Designing a minibinder against 6,7-dimethyl-8-ribityllumazine synthase

The target is 6,7-dimethyl-8-ribityllumazine synthase from Actinomycetota.

Target sequence: MSGEGRPGLTVPDAAGLTVGIVAASWHAKITDQLVSRAVQACDDSGATATVVRVAGSMEIPVVAQALARRCDAVVGLGVVIRGDTAHFDYVCDAVTTGLTRVSLDEETPVGNGVLTCNTLEQAVDRSGVPGSKEDKGYESTIAALETALLLRDLR

Starting binder sequence: SEYNYYSSFQDLSEEEVIEFMRRVFERAKEEGNSEDVEYVKEYFYALFEEEGVEELYDLLEEVYAEFQ

The predicted pose of the binder on its target:
């Protein structure tokens, strides 16, 4: 057993697979980091990434659907920070439900790397900047690629 | 967007912001290298500028100096 106490991520061999990445534009410094990590996950796996930007998180599902029709996997990236109204809750629900529906309707894995956090510090900690606790852009992309490979085997 | 700025920094004291930055720099140095520490510094500068909290620049420099 490793003495580090943290389970590692296994990087799949996804040579030949294509990944569509759709990223919102809010909190651009954090979202750009998520994109960089998602692209790195594709590079590490041998997959080819295409990056598309949208205005906000509400625009992610429809673009993800377009990408799902032409890519082997899709990843949605964004940052939604809770404010003082119910707006946060309905945006988070709309994005999560929308991405799930896209994946089922198009039979294409969609990684959900849209950070839904109460604070900016929580989002930075999930962004994959060096020193962060988690690397959501990388992790959601690896999960989507693994699922794409599994789906290919099941056909 | 107006719904995110106030909650992020209204909830944290100066000490809590310093401790958060210190933890990130510590891990960047321990798990990476000096280029990662520089990346984190530039990352925080850009983040604070985008979020309109440039008053945190002095605290950032103080924490960054601990890792030189």
């Amino acid at each position: 057993m490793s003495g580090e106490g943290r389970p590692g991520l296994t990087v799949p061999d996804a040579a030949g697979l294509t990944v569509g990445i759709v990223a919102a534009s809010w909190h651009a410094k954090i979202t750009d980091q998520l994109v960089s990590r998602a692209v790195q996950a594709c590079d590490d796996s041998g997959a080819t990434a295409t990056v598309v930007r949208v205005a906000g998180s509400m625009e992610i599902p429809v673009v993800a659907q377009a990408l799902a029709r032409r890519c082997d996997a899709v990843v949605g990236l964004g940052v939604v920070i809770r404010g003082d109204t119910a707006h946060f809750d309905y945006v988070c629900d709309a994005v999560t439900t929308g991405l799930t529906r896209v994946s089922l309707d198009e039979e294409t894995p969609v990684g959900n790397g849209v950070l839904t956090c109460n604070t900016l510090e929580q989002a930075v900690d999930r962004s994959g900047v060096p020193g962060s606790k988690e690397d959501k852009g990388y992790e959601s992309t690896i999960a989507a690629l693994e699922t794409a490979l599994l789906l290919r085997d099941l056909r | 967007s107006e719904y995110n700025y106030y909650s992020s920094f209204q909830d944290l004291s100066e000490e809590e912001v310093i401790e958060f930055m210190r933890r990130v720099f510590e891990r960047a140095k321990e798990e990476g290298n000096s280029e990662d520490v520089e990346y984190v510094k530039e990352y925080f500068y850009a983040l604070f500028e985008e979020e309109g909290v440039e008053e945190l620049y002095d605290l950032l420099e103080e924490v960054y100096a601990e890792f030189q």

Every structure and outcome here is a computed prediction, and none comes from a measurement.

1. What does Y43E do in the binder's second helix? It is expected to hurt badly. The tyrosine lies against target residues K29, Q33, V124 and V129, whereas with glutamate the binder cannot be placed reliably. A broad ring probably suits this partly greasy patch far better than a charge that is costly to bury. The starting design stays.

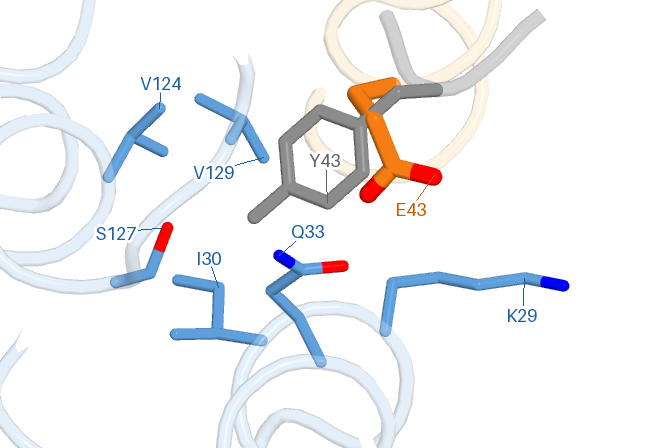
Y43E with the old side chain in gray, the new one in orange, and target residues including K29, Q33, V124 and V129 in blue. Only one of the repeated predictions is pictured each time, with dashes for its possible hydrogen bonds; a bond that most other predictions lack is treated as absent in the text.

2. How does S8G, in the binder's opening loop, fare? The modelled interaction gets stronger. Serine rests on target L120 and glycine only grazes it, but nearby binder Y6 gains contact with target H27 and I81. Glycine allows unusual backbone angles, so it may let the loop settle where the tyrosine can reach. S8G is carried forward in the best design so far.

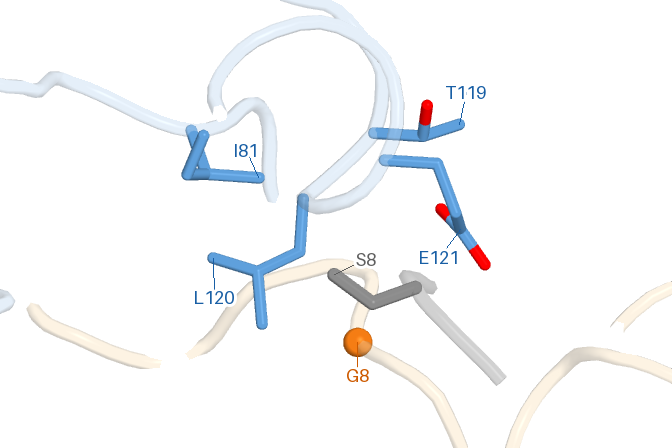
S8G beside target I81, T119, L120 and E121.

3. What happens with E31A in the first helix? The predicted interaction stays about the same. The glutamate touches target M1, and alanine has no lasting contact. Chain ends are often mobile, which may be why that touch is worth little. The substitution is not kept.

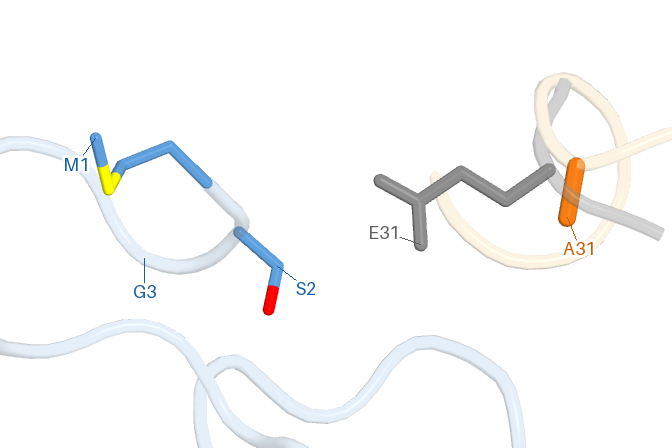
E31A near target M1, S2 and G3.

4. What about D36A in the second helix? The modelled interaction gets much weaker. Aspartate sits against target P130, which alanine hardly reaches, and binder Y6 also comes off target H27 and I81. The aspartate may help position the binder as a whole, though the local change does not readily explain so large an effect. D36 stays.

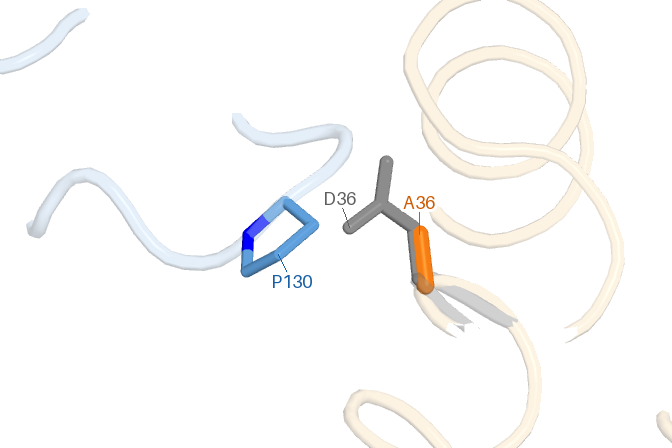
D36A next to target P130.

5. What comes of S7N+E26R+D58S? The combination is expected to hurt. The backbone of binder S7 hydrogen-bonds to the backbones of target R82 and L120, while asparagine merely brushes target R82 and G83. Binder Y6 loses its contacts too. Binder positions 26 and 58, in the first and third helices, have no lasting target contact before or after. That makes the loop substitution the likeliest cause, but it is not isolated. The set is dropped.

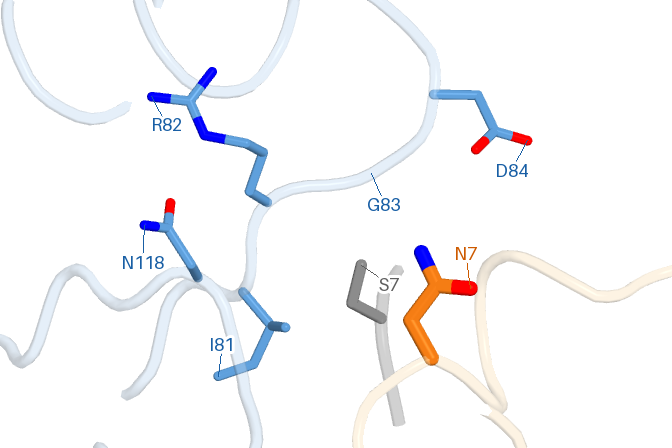
S7N with target I81, R82, G83, D84 and N118.

6. What does A46G do in the second helix? It is expected to help. Alanine leans on target K29, and glycine scarcely meets it. Removing the methyl group might give the lysine room, but glycine usually destabilizes a helix, and the contacts offer no clear explanation. The best design so far now carries S8G+A46G.

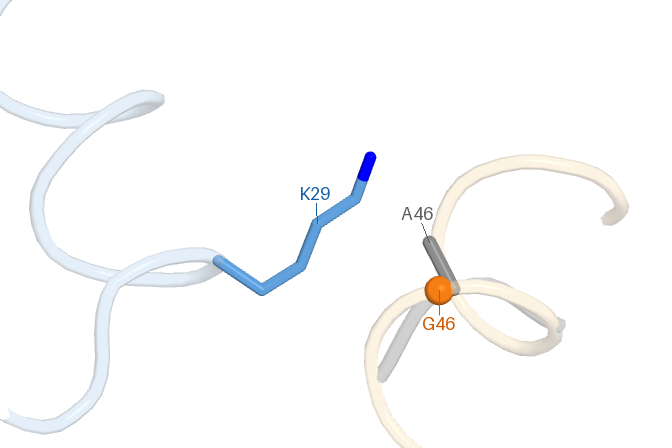
A46G beside target K29.

7. How does Y3M+E50R+E51S turn out? The modelled interaction gets far weaker. Beforehand, binder Y3 in the loop touches target W26, and binder E51 in the second helix touches target L120. Binder E50 lies against target H27 and A28 and hydrogen-bonds to the backbone of A28 and K29. Afterwards, no dependable arrangement emerges. Arginine cannot accept hydrogen bonds from backbone amides as glutamate does, a plausible cause, though any of the substitutions could contribute. None is kept.

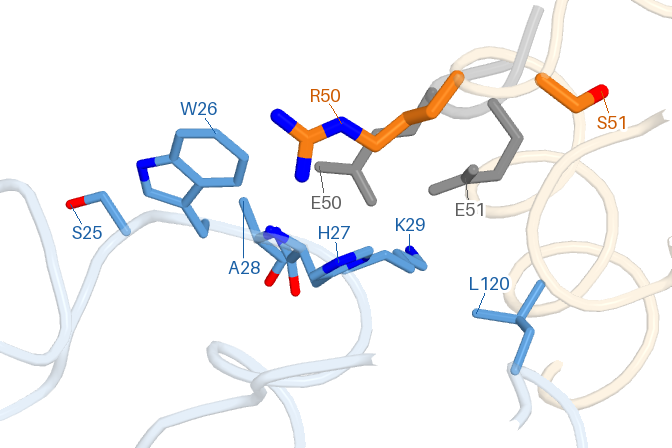
E50R+E51S with target residues including H27, A28, K29 and L120.

8. What is the effect of Y6N+F20M+Y39S? It is expected to hurt a great deal. In the binder's loop, N6 leaves target I81 and only skims H27. In the first helix, M20 keeps target E121 but loses V124. In the second, S39 gives up the tyrosine's hold on target Q33, V129 and P130. Binder S7 also detaches, and a new salt bridge from binder R23 to target E121 does not compensate. Losing these rings together probably removes too much fitted surface, and the set is dropped.

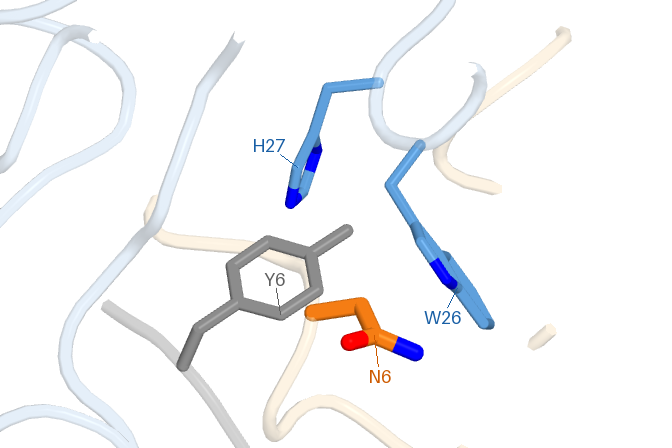
Y6N near target W26 and H27, with the old binder laid onto the new pose.

9. Where does Y3V+Y39W+E51L lead? The modelled interaction becomes much weaker. Binder Y3 and E51 had touched target W26 and L120 respectively, and binder Y39 had hydrogen-bonded to target Q33 while covering V129 and P130. The variant has no trustworthy placement. Tryptophan is bulkier and lacks tyrosine's hydroxyl, so it may fit poorly, but its share cannot be separated from the others. The best design so far is unchanged.

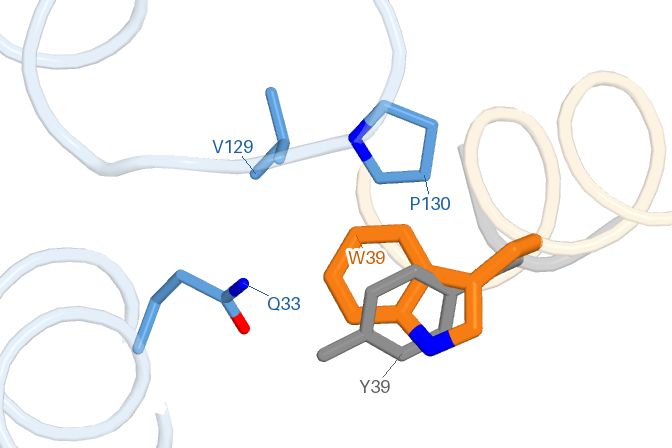
Y39W with target Q33, V129 and P130.

10. What does Y6M do on its own? It is expected to hurt. Tyrosine rests on target H27 and I81, while methionine finds no stable partner. Neighboring binder S7 also loses its backbone bonds to target R82 and L120 and its contact with T119. The flat ring seems to steady this loop in a way a flexible chain cannot. Y6 stays.

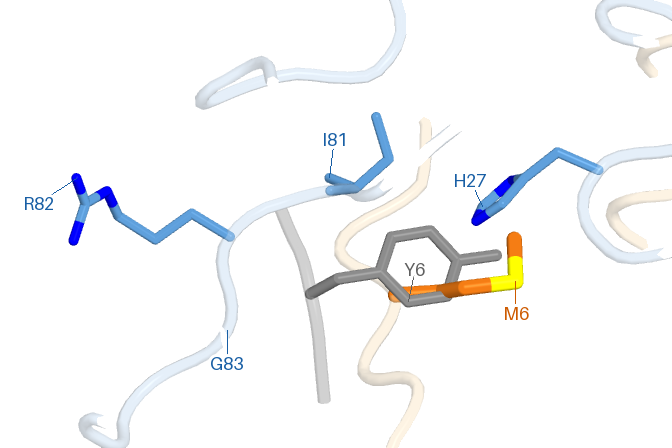
Y6M near target H27, I81, R82 and G83.

11. How about Y6F+G8K+E50T? The modelled interaction gets weaker. Binder F6 does not keep the tyrosine's contacts, K8 reaches target T119, and binder S7 comes loose. Binder T50 loses the glutamate's bonds to the target backbone and just grazes K29, although binder E51 gains a hydrogen bond to target H27. The missing hydroxyl, a stiffer loop or threonine's short reach could each be responsible. The set is not carried forward.

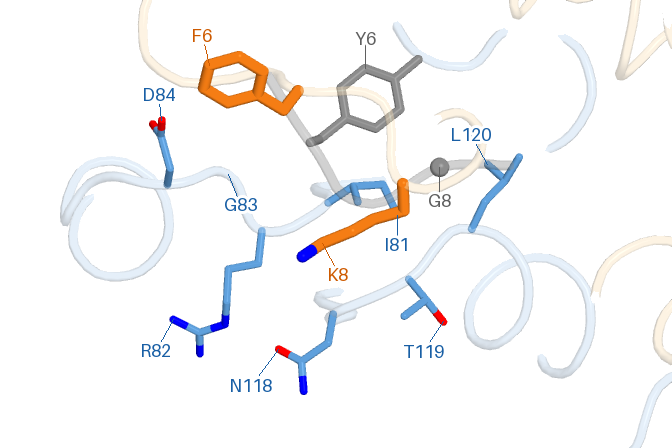
Y6F+G8K with target residues including I81, R82, T119 and L120.

12. What happens with L47F in the second helix? It is expected to hurt severely. Leucine fits against target K29 and I30, and phenylalanine keeps these while adding L120 and V124. However, binder Y6 loses target H27, and binder S7 loses target T119 and its backbone bond to R82. The larger ring may crowd the site and displace the loop, so extra contacts at one position need not be a net gain. L47 stays.

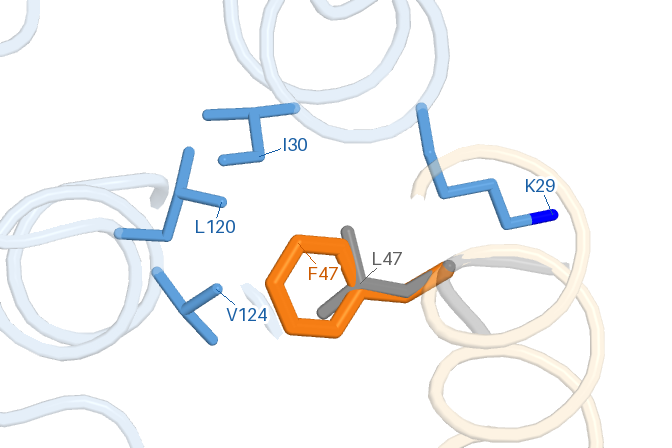
L47F among target K29, I30, L120 and V124.

13. What does F9W+F20E+R27H bring? The modelled interaction gets far weaker. Binder F9 in the loop had covered target L120 and E121. In the first helix, F20 had covered target E121 and V124, and R27 had hydrogen-bonded to the backbone of target G131. Now the binder's position is uncertain. Glutamate at position 20 would put a negative charge beside target E121, a likely problem, though the other substitutions may matter too. All are discarded.

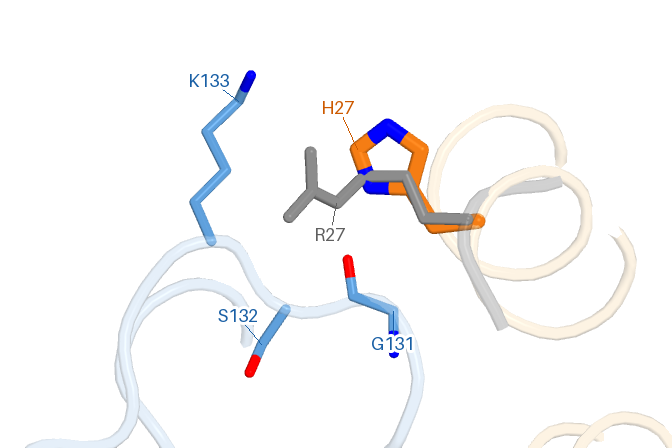
R27H beside target G131, S132 and K133.

14. How does the loop substitution S7D fare? It is expected to hurt. Serine touches target T119 and pairs its backbone with R82 and L120. Aspartate holds none of these, and new contact between binder L47 and target L120 does not offset the loss. Even bonds made by the backbone apparently depend on the side chain, perhaps through its charge or its effect on loop shape. The substitution is not kept.

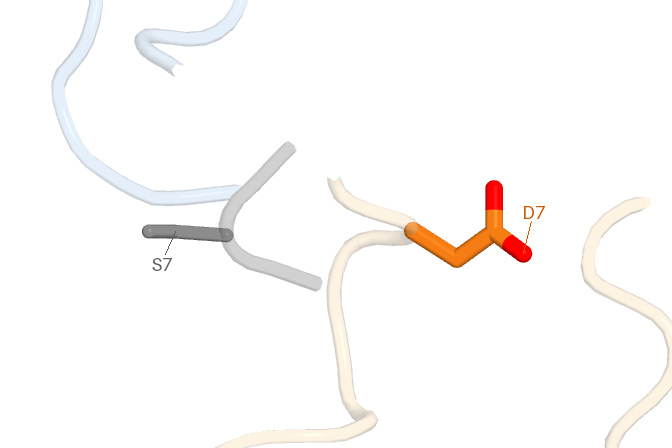
S7D with the old binder laid onto the new pose and no target residue near enough to draw.

15. What is the result of Y39R in the second helix? The modelled interaction gets much weaker. Tyrosine hydrogen-bonds to target Q33 and lies across V129 and P130, whereas arginine makes no sustained contact. The binder shifts: its E51 gains a hydrogen bond to target H27, but its Y6 detaches and its S7 loses the bond to target R82. A charged, flexible chain is probably a poor match for valine and proline. Y39 stays.

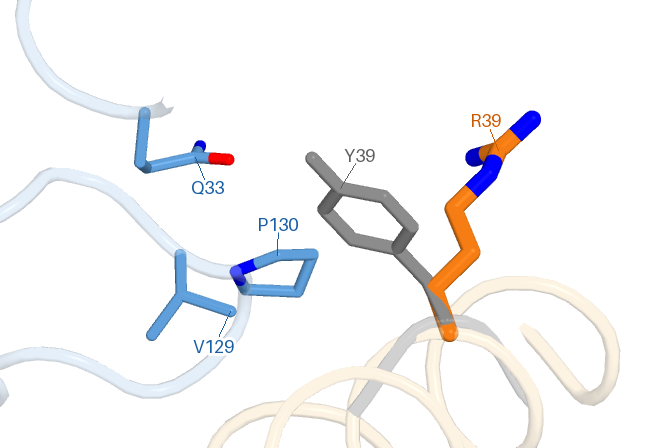
Y39R with target Q33, V129 and P130.

16. What about E51F, further along that helix? It is expected to hurt a lot. Glutamate touches target L120, and phenylalanine reaches H27 as well. Meanwhile binder Y6 loses target I81, and binder S7 loses target T119 and its bond to R82. As in step 12, a new ring near target L120 may compete with the loop for room. E51 stays.

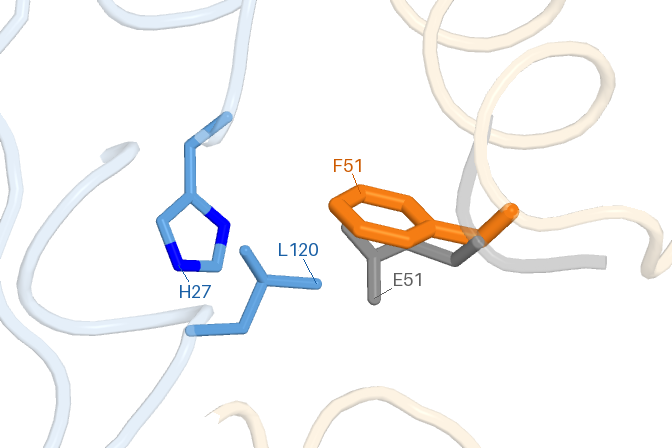
E51F beside target H27 and L120.

17. What comes of S7K+V24I+R27K? The modelled interaction gets stronger. Binder K7 keeps target T119 and the backbone bond to L120, though not the bond to R82. In the first helix, I24 rests on target G131 as valine did. K27 also stays against G131, but hydrogen-bonds to the backbone of target S132, where arginine had bonded to G131. Binder F20 gains contact with target D125. The helix may sit more snugly, though no single substitution can take the credit. All three join the best design so far.

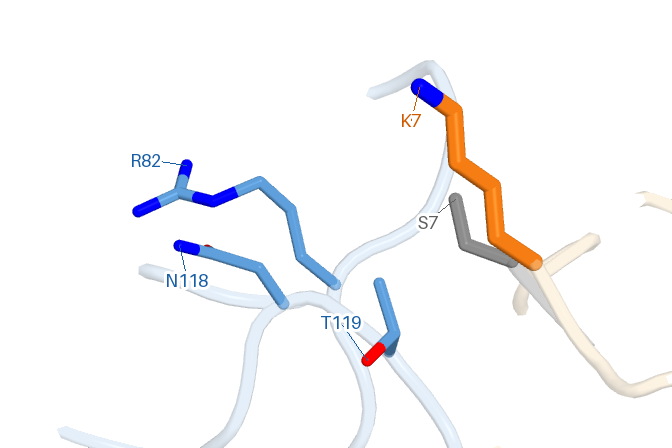
S7K with target R82, N118 and T119.

18. What does L12M do in the loop? It is expected to make little difference. Both side chains lie against target E121, suggesting that either hydrophobic chain can serve here. Binder F9 loses target E121 and binder F20 loses target D125, without evident cost. The substitution is not kept.

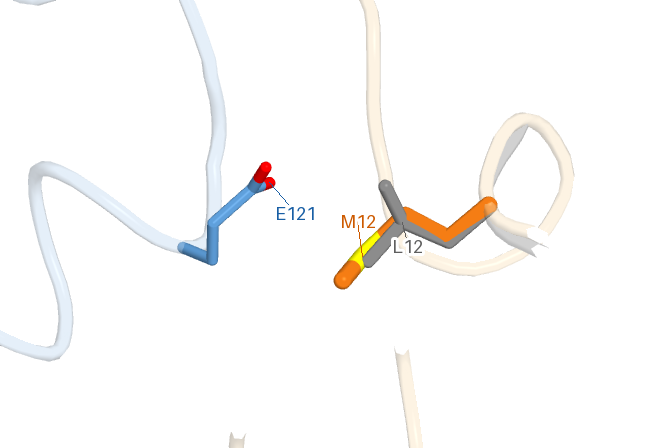
L12M next to target E121.

19. How does Y45K in the second helix turn out? The modelled interaction is essentially unchanged. Neither tyrosine nor lysine holds a contact with the target, which probably explains why this ring can be replaced when those at binder positions 39 and 43 are so sensitive. The best design so far stands.

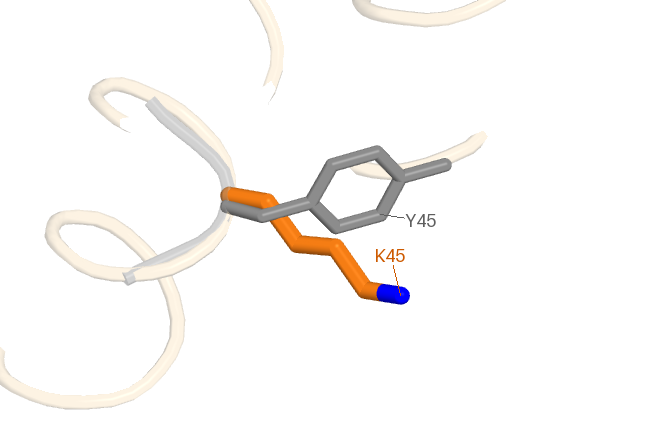
Y45K, with no target residue near enough to draw.

The overall best design comes from step 17 and carries S7K+S8G+V24I+R27K+A46G. Its modelled interaction is much stronger than the starting design's, and its interface is predicted with confidence.

Final binder sequence: SEYNYYKGFQDLSEEEVIEFMRRIFEKAKEEGNSEDVEYVKEYFYGLFEEEGVEELYDLLEEVYAEFQ

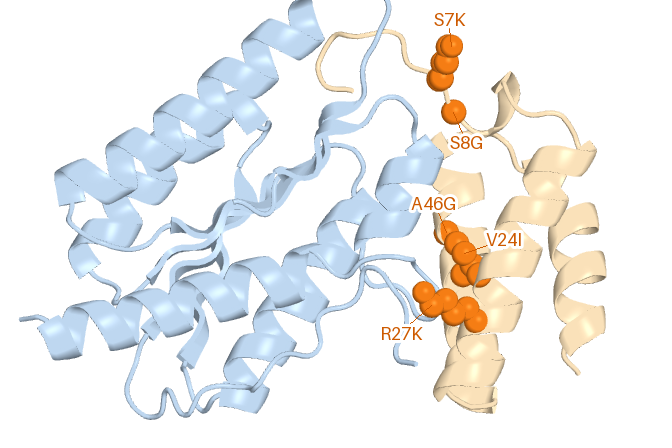
The whole final complex, with the target in pale blue, the binder in pale orange and the side chains that differ from the start as orange spheres.

What does this target want from a binder? In the second helix, the predictions favor tyrosines at 39 and 43, whose rings together cover target K29, Q33, V129 and P130 and which hydrogen-bond to Q33 and S127. They also favor leucine at 47 against target K29 and I30, aspartate at 36 beside target P130, and glutamate at 51 by target L120. Glycine is preferred to alanine at 46. Glutamate at 50 suits the target backbone at A28 and K29, though it was changed only in combinations.

In the binder's loop, the predictions favor tyrosine at 6 against target H27 and I81, glycine at 8, and a residue at 7, serine or lysine, that keeps the backbone paired with target L120. In the first helix, the favored design sets F20 against target E121, V124 and D125, R23 in a salt bridge with D125, and I24 and K27 against target G131, although none of these was tested alone.

The predictions argue against glutamate at binder position 43, arginine at 39, alanine at 36, methionine at 6 and aspartate at 7. They also discourage phenylalanine at 47 or 51, where added local contact comes with a looser hold by the loop.